The target was dUTP diphosphatase from Pseudomonadota: MDLRALLDAPLTLEPGQCELVRTGLAIHIGDPNLAGLILPRSGLGHKHGIVLGNLVGLIDSDYQGELMISTWNRGNTTFVLEPFERLAQYVLVPVVQAELQVVESFETSLRGEGGFGSSGRH

The starting design was a 76-residue minibinder: RESKIRGVRLDLIYPEDGSNGGHDKEIIVTIFYLAAEADEEDEEELDAALLSLMRAAFRNLSPQDLAAFRIRIRLQ

Predicted starting complex, target first:
């Protein structure tokens, strides 16, 4: 989904300037198997050099605060961000939770000892 | 709302008495949204609703109240 700039007036970004822009949105994911990504919009990045100062925003599932967009003009021309303009995109992604298993030996458990029968006199 | 998106519920909460946890005049719109089942039309409807709420906030809220304005989205 798109994230829009919550501004009361146009924001001028000079080349190299980075500003923290409000969205007015707080998205609570609540599922620890999901994370949010805040990504630059390809049109702004490619055509205007507008990207994120942190490049990609990773949003943990328990975050409930307002989403803020570090907006970086890495281009060489002045850009004017209008109120309510689409500034970034928000994407939900599955995250893999590692399940740790403490084992005594990996080889002893692979194939029932693969013909050595170390655990199986059977 | 629709069964595949679990619906969208809008709750406008004015912290008239200072709300829990402080003296902030927090204006919260709560949306329940199941993004995993949303299609393109559902996402366009949400975008339009969010834009409408942002515009209404600037029309109706003081600058101080706007600083406390939040649209809260709960993913389900």
């Amino acid at each position: 989904m798109d994230l829009r700039a919550l501004l009361d007036a146009p924001l001028t970004l000079e080349p190299g300037q980075c500003e923290l822009v409000r969205t007015g949105l707080a998205i609570h994911i609540g599922d620890p198997n999901l994370a949010g990504l805040i990504l630059p919009r390809s049109g702004l990045g490619h055509k205007h050099g507008i990207v994120l100062g942190n490049l990609v925003g990773l949003i943990d599932s328990d975050y409930q605060g307002e989403l803020m967009i570090s907006t970086w003009n890495r281009g060489n021309t002045t850009f004017v961000l209008e109120p309510f303009e689409r500034l970034a995109q928000y994407v939900l992604v599955p995250v893999v939770q590692a399940e740790l298993q403490v084992v005594e030996s990996f080889e002893t458990s692979l194939r029932g000892e693969g013909g050595f029968g170390s655990s199986g006199r059977h | 709302r629709e069964s595949k998106i679990r619906g969208v519920r809008l709750d406008l909460i004015y912290p008239e008495d200072g709300s829990n946890g402080g003296h902030d005049k927090e204006i919260i719109v709560t949306i329940f949204y199941l993004a995993a089942e949303a299609d393109e039309e559902d996402e366009e409807e949400l975008d339009a609703a969010l834009l409408s709420l942002m515009r209404a906030a600037f029309r109706n809220l003081s600058p101080q109240d706007l600083a406390a304005f939040r649209i809260r989205i709960r993913l389900q």

The site comprised the target's N-terminal residues, its segment from Arg22 to Ile29, and nearby side chains including Phe84, Arg86 and Leu92. Strand 3 of the binder paired with the target backbone between Gly24 and His28, while helix 1 lay across the target's Arg4, Leu6 and Phe84. All structures and binding outcomes described here were predicted computationally, and none was measured. Each round made one replacement in the reference, the best design up to that point.

## Round 1: I71D

In the I71D variant, predicted recognition of the target was far poorer than in the reference. Ile71, in binder strand 3, had formed backbone hydrogen bonds with target Gly24 and Ala26 and rested its side chain on Leu25. With aspartate, the binder could not be placed reliably. Burying a carboxylate against a leucine probably cost enough to disrupt the strand pairing.

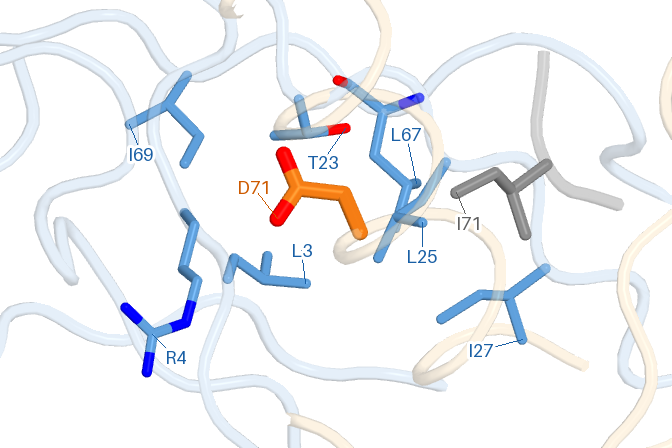
The I71D variant laid onto the reference pose, with the old side chain in gray, the new one in orange and target residues, including Thr23, Leu25 and Ile27, in blue. Here and below, any dashes link polar atoms that lie close in one sampled model; the discussion ignores those that don't recur across predictions.

## Round 2: M54L

The model indicated that M54L greatly weakened the interface. Met54 had reached from binder helix 1 to target Arg4, Leu6 and Phe84, whereas the variant had no dependable docked position. Since leucine is also hydrophobic, the likely cause was shape: its shorter, forked side chain may not fit where methionine could extend.

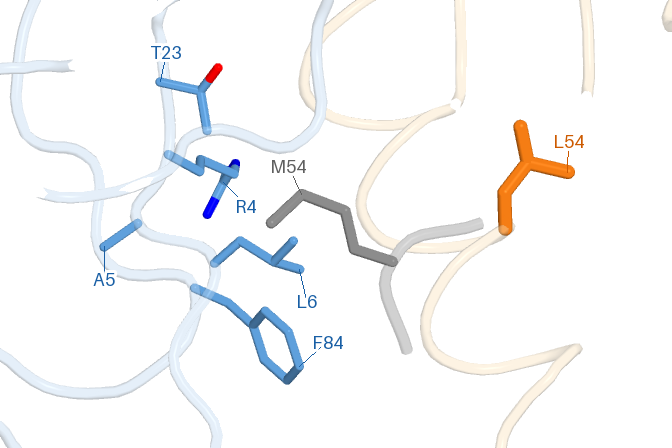
M54L overlaid on the reference pose, near target Arg4, Leu6 and Phe84.

## Round 3: R70Y

Grafting R70Y onto the reference was predicted to loosen its grip severely. Arg70 of binder strand 3 had lain against target Glu66 and formed a salt bridge with it, although it also sat near the positive charge of target Arg22. Tyrosine left the binding mode uncertain, suggesting that the salt bridge was worth more than any relief from repulsion.

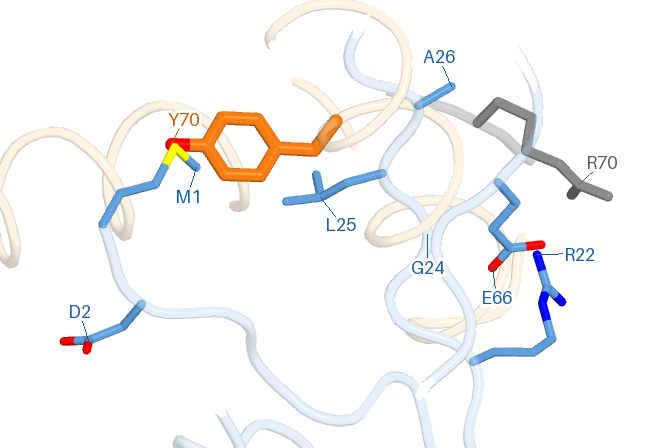
R70Y superimposed on the reference pose, beside target Arg22 and Glu66.

## Round 4: M54Y

For the M54Y variant, computed recognition was about equal to that of the reference, which kept Met54. Tyrosine preserved the contacts with target Leu6 and Phe84, gave up Arg4, and added a hydrogen bond to the backbone of Thr23. These changes may have offset one another. The position evidently had room for a ring, so leucine's difficulty was unlikely to have been bulk alone.

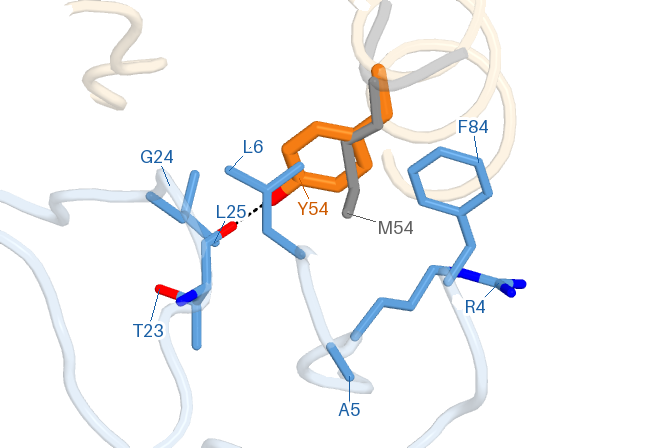
M54Y among target Arg4, Leu6, Thr23 and Phe84.

## Round 5: R74V

According to the model, R74V greatly strengthened the interface, and the variant became the reference. At this position in binder strand 3, arginine and valine alike only grazed target His28, so local contacts did not explain the gain. Elsewhere, binder Met54 acquired a contact with target Leu25. Valine favors β structure and may have steadied the pairing strand.

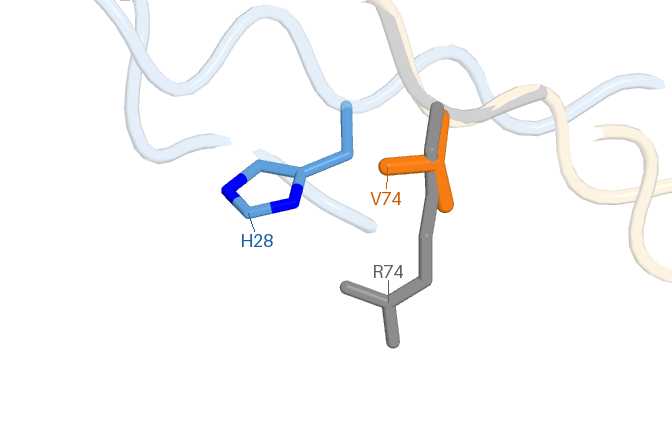
R74V next to target His28.

## Round 6: F58V

Introducing F58V improved the predicted grip on the target, and the replacement was carried forward. Phe58 of binder helix 1 had touched target Leu6, Leu7, Asp8 and Phe84. Valine retained only Asp8 and Phe84, and the contact between binder Met54 and target Leu25 disappeared. An improvement despite these losses suggested that the ring had been crowding the target loop.

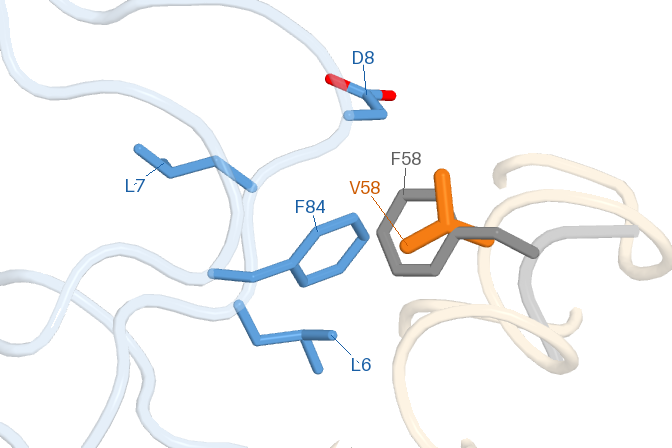
F58V with target Leu6, Leu7, Asp8 and Phe84.

## Round 7: D47W

In the D47W variant, modelled recognition fell far below that of the reference. Asp47, on binder helix 1, had formed salt bridges with target Arg4 and Arg86. Tryptophan made no persistent contact, and the binder adopted a different pose. A bulky neutral ring cannot supply the charge pairing that had probably held the helix on this basic patch.

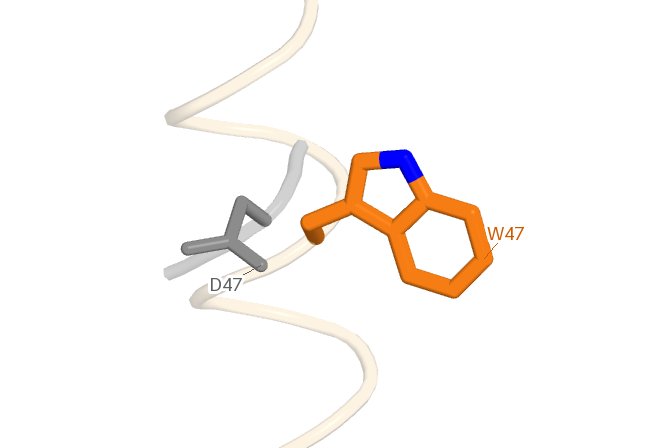
D47W, with the reference binder laid onto the variant's pose.

## Round 8: R72L

The model found a stronger interface with R72L, which joined R74V and F58V in the reference. Arg72 of binder strand 3 had merely brushed target Ala26 and Gln64. Leucine settled against Ala26, and the neighboring binder residue Ile73 gained contact with target Leu25. A nonpolar side chain was plausibly a better partner for the alanine methyl group than a long, charged one.

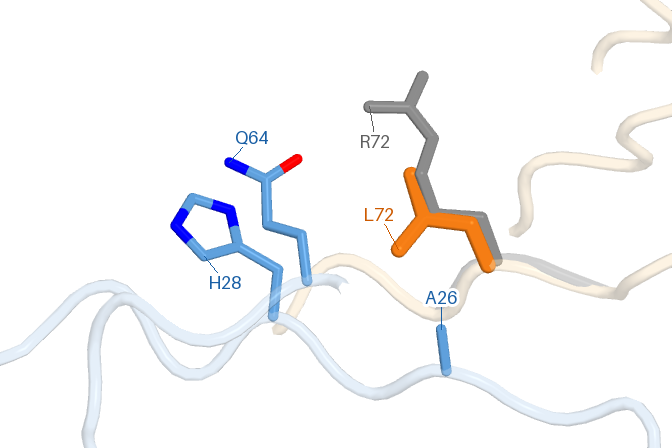
R72L near target Ala26, His28 and Gln64.

## Round 9: L50I

Placing L50I in the reference left its expected grip essentially unchanged, and the replacement was not kept. Leu50 of binder helix 1 had leaned on target Leu25; isoleucine did the same and also reached target Met1. Either isomer appeared to cover this hydrophobic surface adequately.

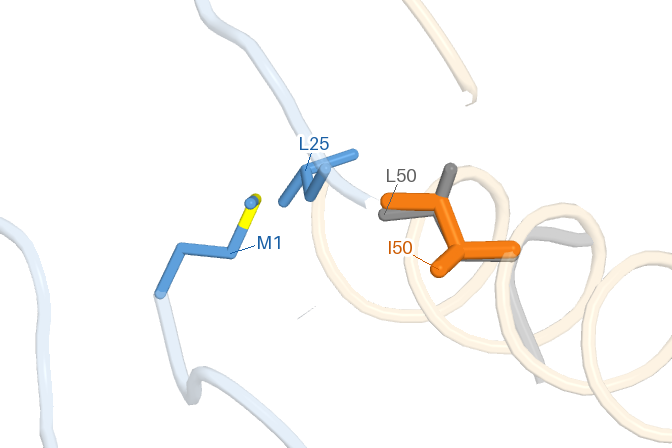
L50I beside target Met1 and Leu25.

## Round 10: I71T

Predicted recognition by the I71T variant roughly matched that of the reference, so Ile71 stayed. Threonine maintained the backbone hydrogen bonds to target Gly24 and Ala26 as well as the contact with Leu25. Unlike the aspartate tried earlier, it is uncharged and shares isoleucine's β-branching, which may explain why its polarity was tolerated.

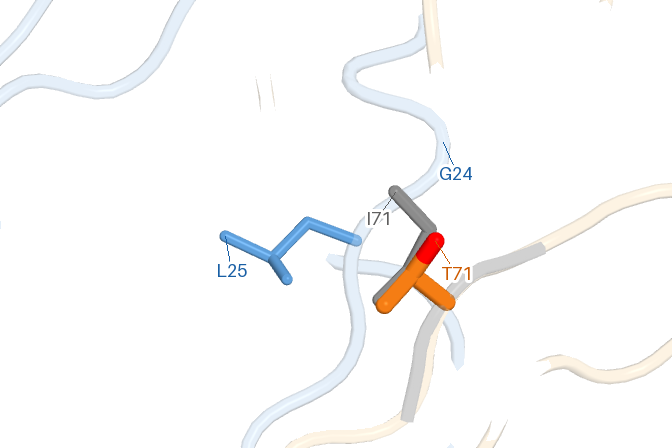
I71T alongside target Gly24 and Leu25.

## Round 11: F69Y

In the model, F69Y left the interface intact but no stronger, and it was not adopted. Residue 69, in binder strand 3, hydrogen-bonded to target Arg22 through its backbone both before and after the replacement. Tyrosine conserved the aromatic ring, and its hydroxyl found no new partner on the target.

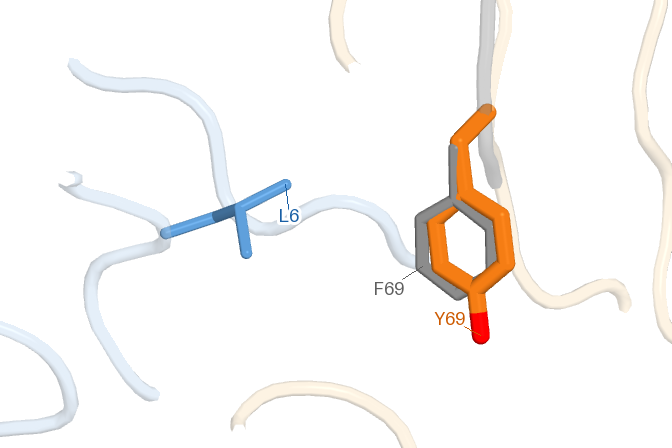
F69Y near target Leu6.

## Round 12: I73F

Grafting I73F onto the reference sharply loosened its computed grip. Ile73 of binder strand 3 had contacted target Leu25 and Ile27 while pairing with the backbone of Ala26 and His28. Phenylalanine kept the pairing and the Ile27 contact but lost Leu25. The larger, flat ring probably fitted these aliphatic side chains less well than compact, β-branched isoleucine.

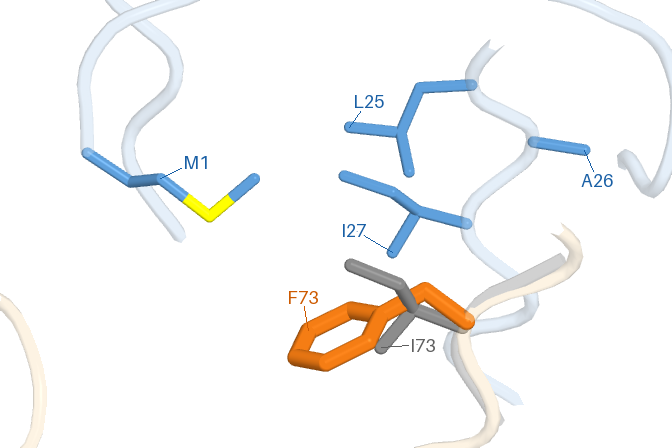
I73F with target Leu25, Ala26 and Ile27.

## Round 13: F69E

In the F69E variant, recognition was predicted to be far poorer than in the reference. Binder Phe69 had bonded to target Arg22 through its backbone, yet with glutamate no reliable complex emerged, even though its charge complements arginine. Taken with the tolerance of tyrosine, this suggested that the ring supported the local structure presenting that backbone.

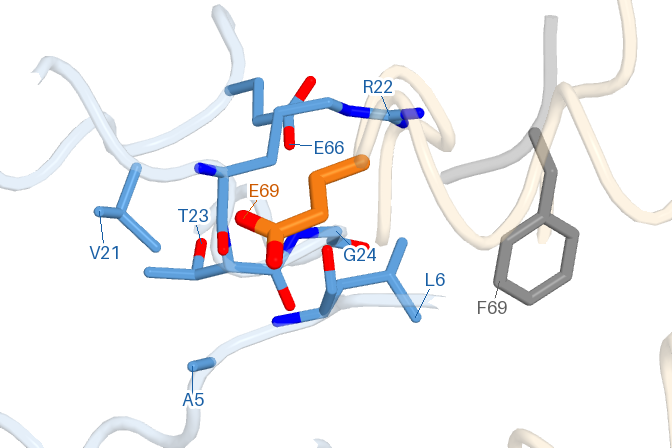
F69E laid onto the reference pose, near target Leu6, Arg22 and Glu66.

## Round 14: L46G

The model reported a much weaker interface for L46G. In the reference, Leu46 of binder helix 1 lay against target Met1, whereas glycine had no lasting contact with the target. Glycine also tends to destabilize helices, so lost packing and a looser helix beside binder Asp47 may both have contributed.

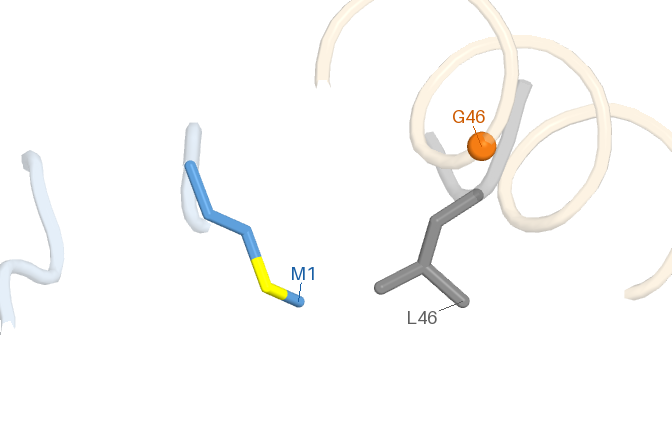
L46G beside target Met1.

## Round 15: L75E

Adding L75E to the reference loosened its predicted grip. Leu75 of binder strand 3 had nestled among target Ile27, Ile29 and Leu92 and paired with the backbone of His28. Glutamate sustained none of these interactions. Its charge presumably favored solvent over this hydrophobic patch, drawing the end of the strand away.

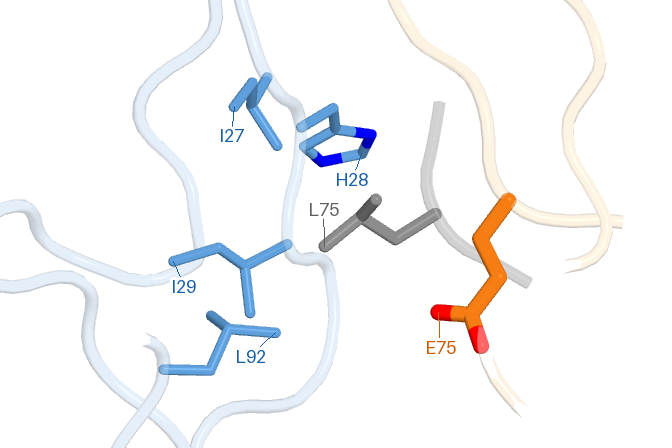
L75E with target Ile27, His28, Ile29 and Leu92.

## Round 16: I73R

With I73R, computed recognition was far worse than that of the reference. The binder's backbone hydrogen bonds to target Ala26 and His28 survived, but the side-chain contacts with Leu25 and Ile27 were lost. As with phenylalanine, strand pairing seemed insufficient without a well-fitted nonpolar side chain at this position.

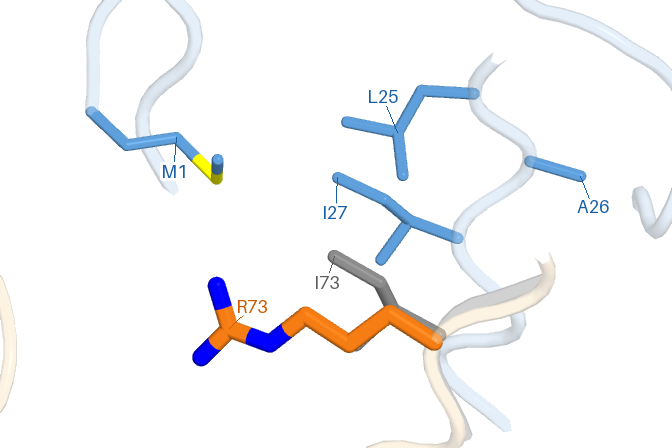
I73R near target Leu25, Ala26 and Ile27.

## Round 17: A67L

The model suggested that A67L left the interface much as it was, and the reference kept Ala67. Both alanine and leucine at this position in binder helix 2 made only glancing contact with target Arg22, so the added hydrophobic bulk apparently had little to engage.

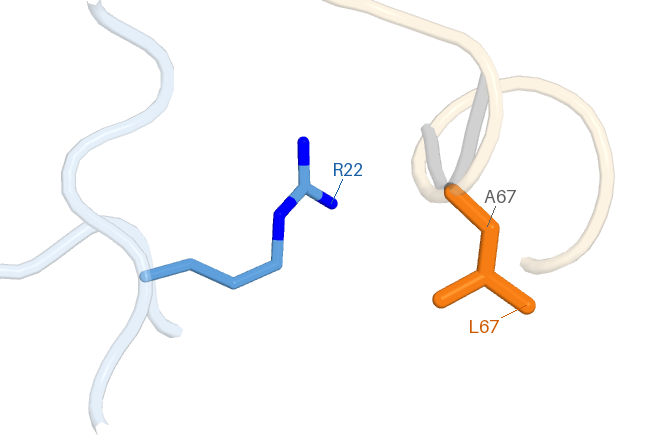
A67L next to target Arg22.

## The resulting design and the preferences of the site

The best design overall carried F58V, R72L and R74V, and was predicted to bind far better than the start: RESKIRGVRLDLIYPEDGSNGGHDKEIIVTIFYLAAEADEEDEEELDAALLSLMRAAVRNLSPQDLAAFRILIVLQ

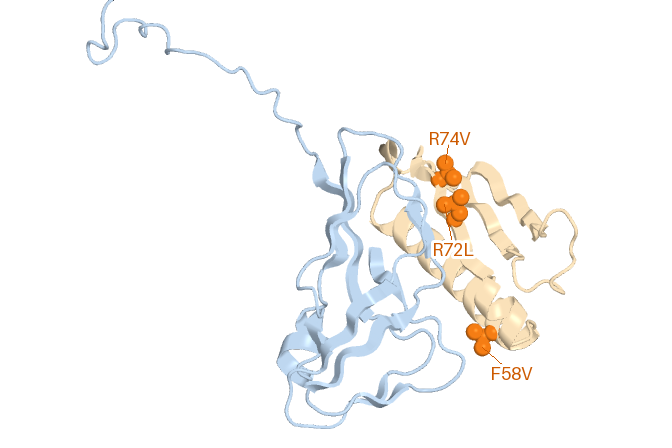
The whole final complex, with the target in pale blue, the binder in pale orange and the side chains changed by F58V, R72L and R74V as orange spheres.

The predictions favored a binder strand that paired with the target backbone from Gly24 to His28 and covered the adjoining hydrophobic side chains. On the binder, this meant isoleucine or threonine at 71, isoleucine at 73, and leucine at 72 and 75. Valine was preferred to arginine at 74, despite scarcely meeting the target. Earlier in the strand, the predictions favored an aromatic residue at 69 and an arginine at 70 opposite target Glu66.

On binder helix 1, they favored Asp47 against target Arg4 and Arg86, Leu46 against target Met1, and leucine or isoleucine at 50 against target Leu25. Around target Phe84, where binder Leu51 and Arg55 also lay but were never varied, methionine or tyrosine suited position 54 and valine outperformed phenylalanine at 58.

The predictions argued against placing charged residues at binder positions 69, 71, 73 and 75, exchanging the salt bridges at 47 and 70 for aromatic rings, or putting glycine at 46. Leucine at 54 and phenylalanine at 73 were also strongly disfavored, indicating that a side chain at these positions needed a suitable shape as well as nonpolar character.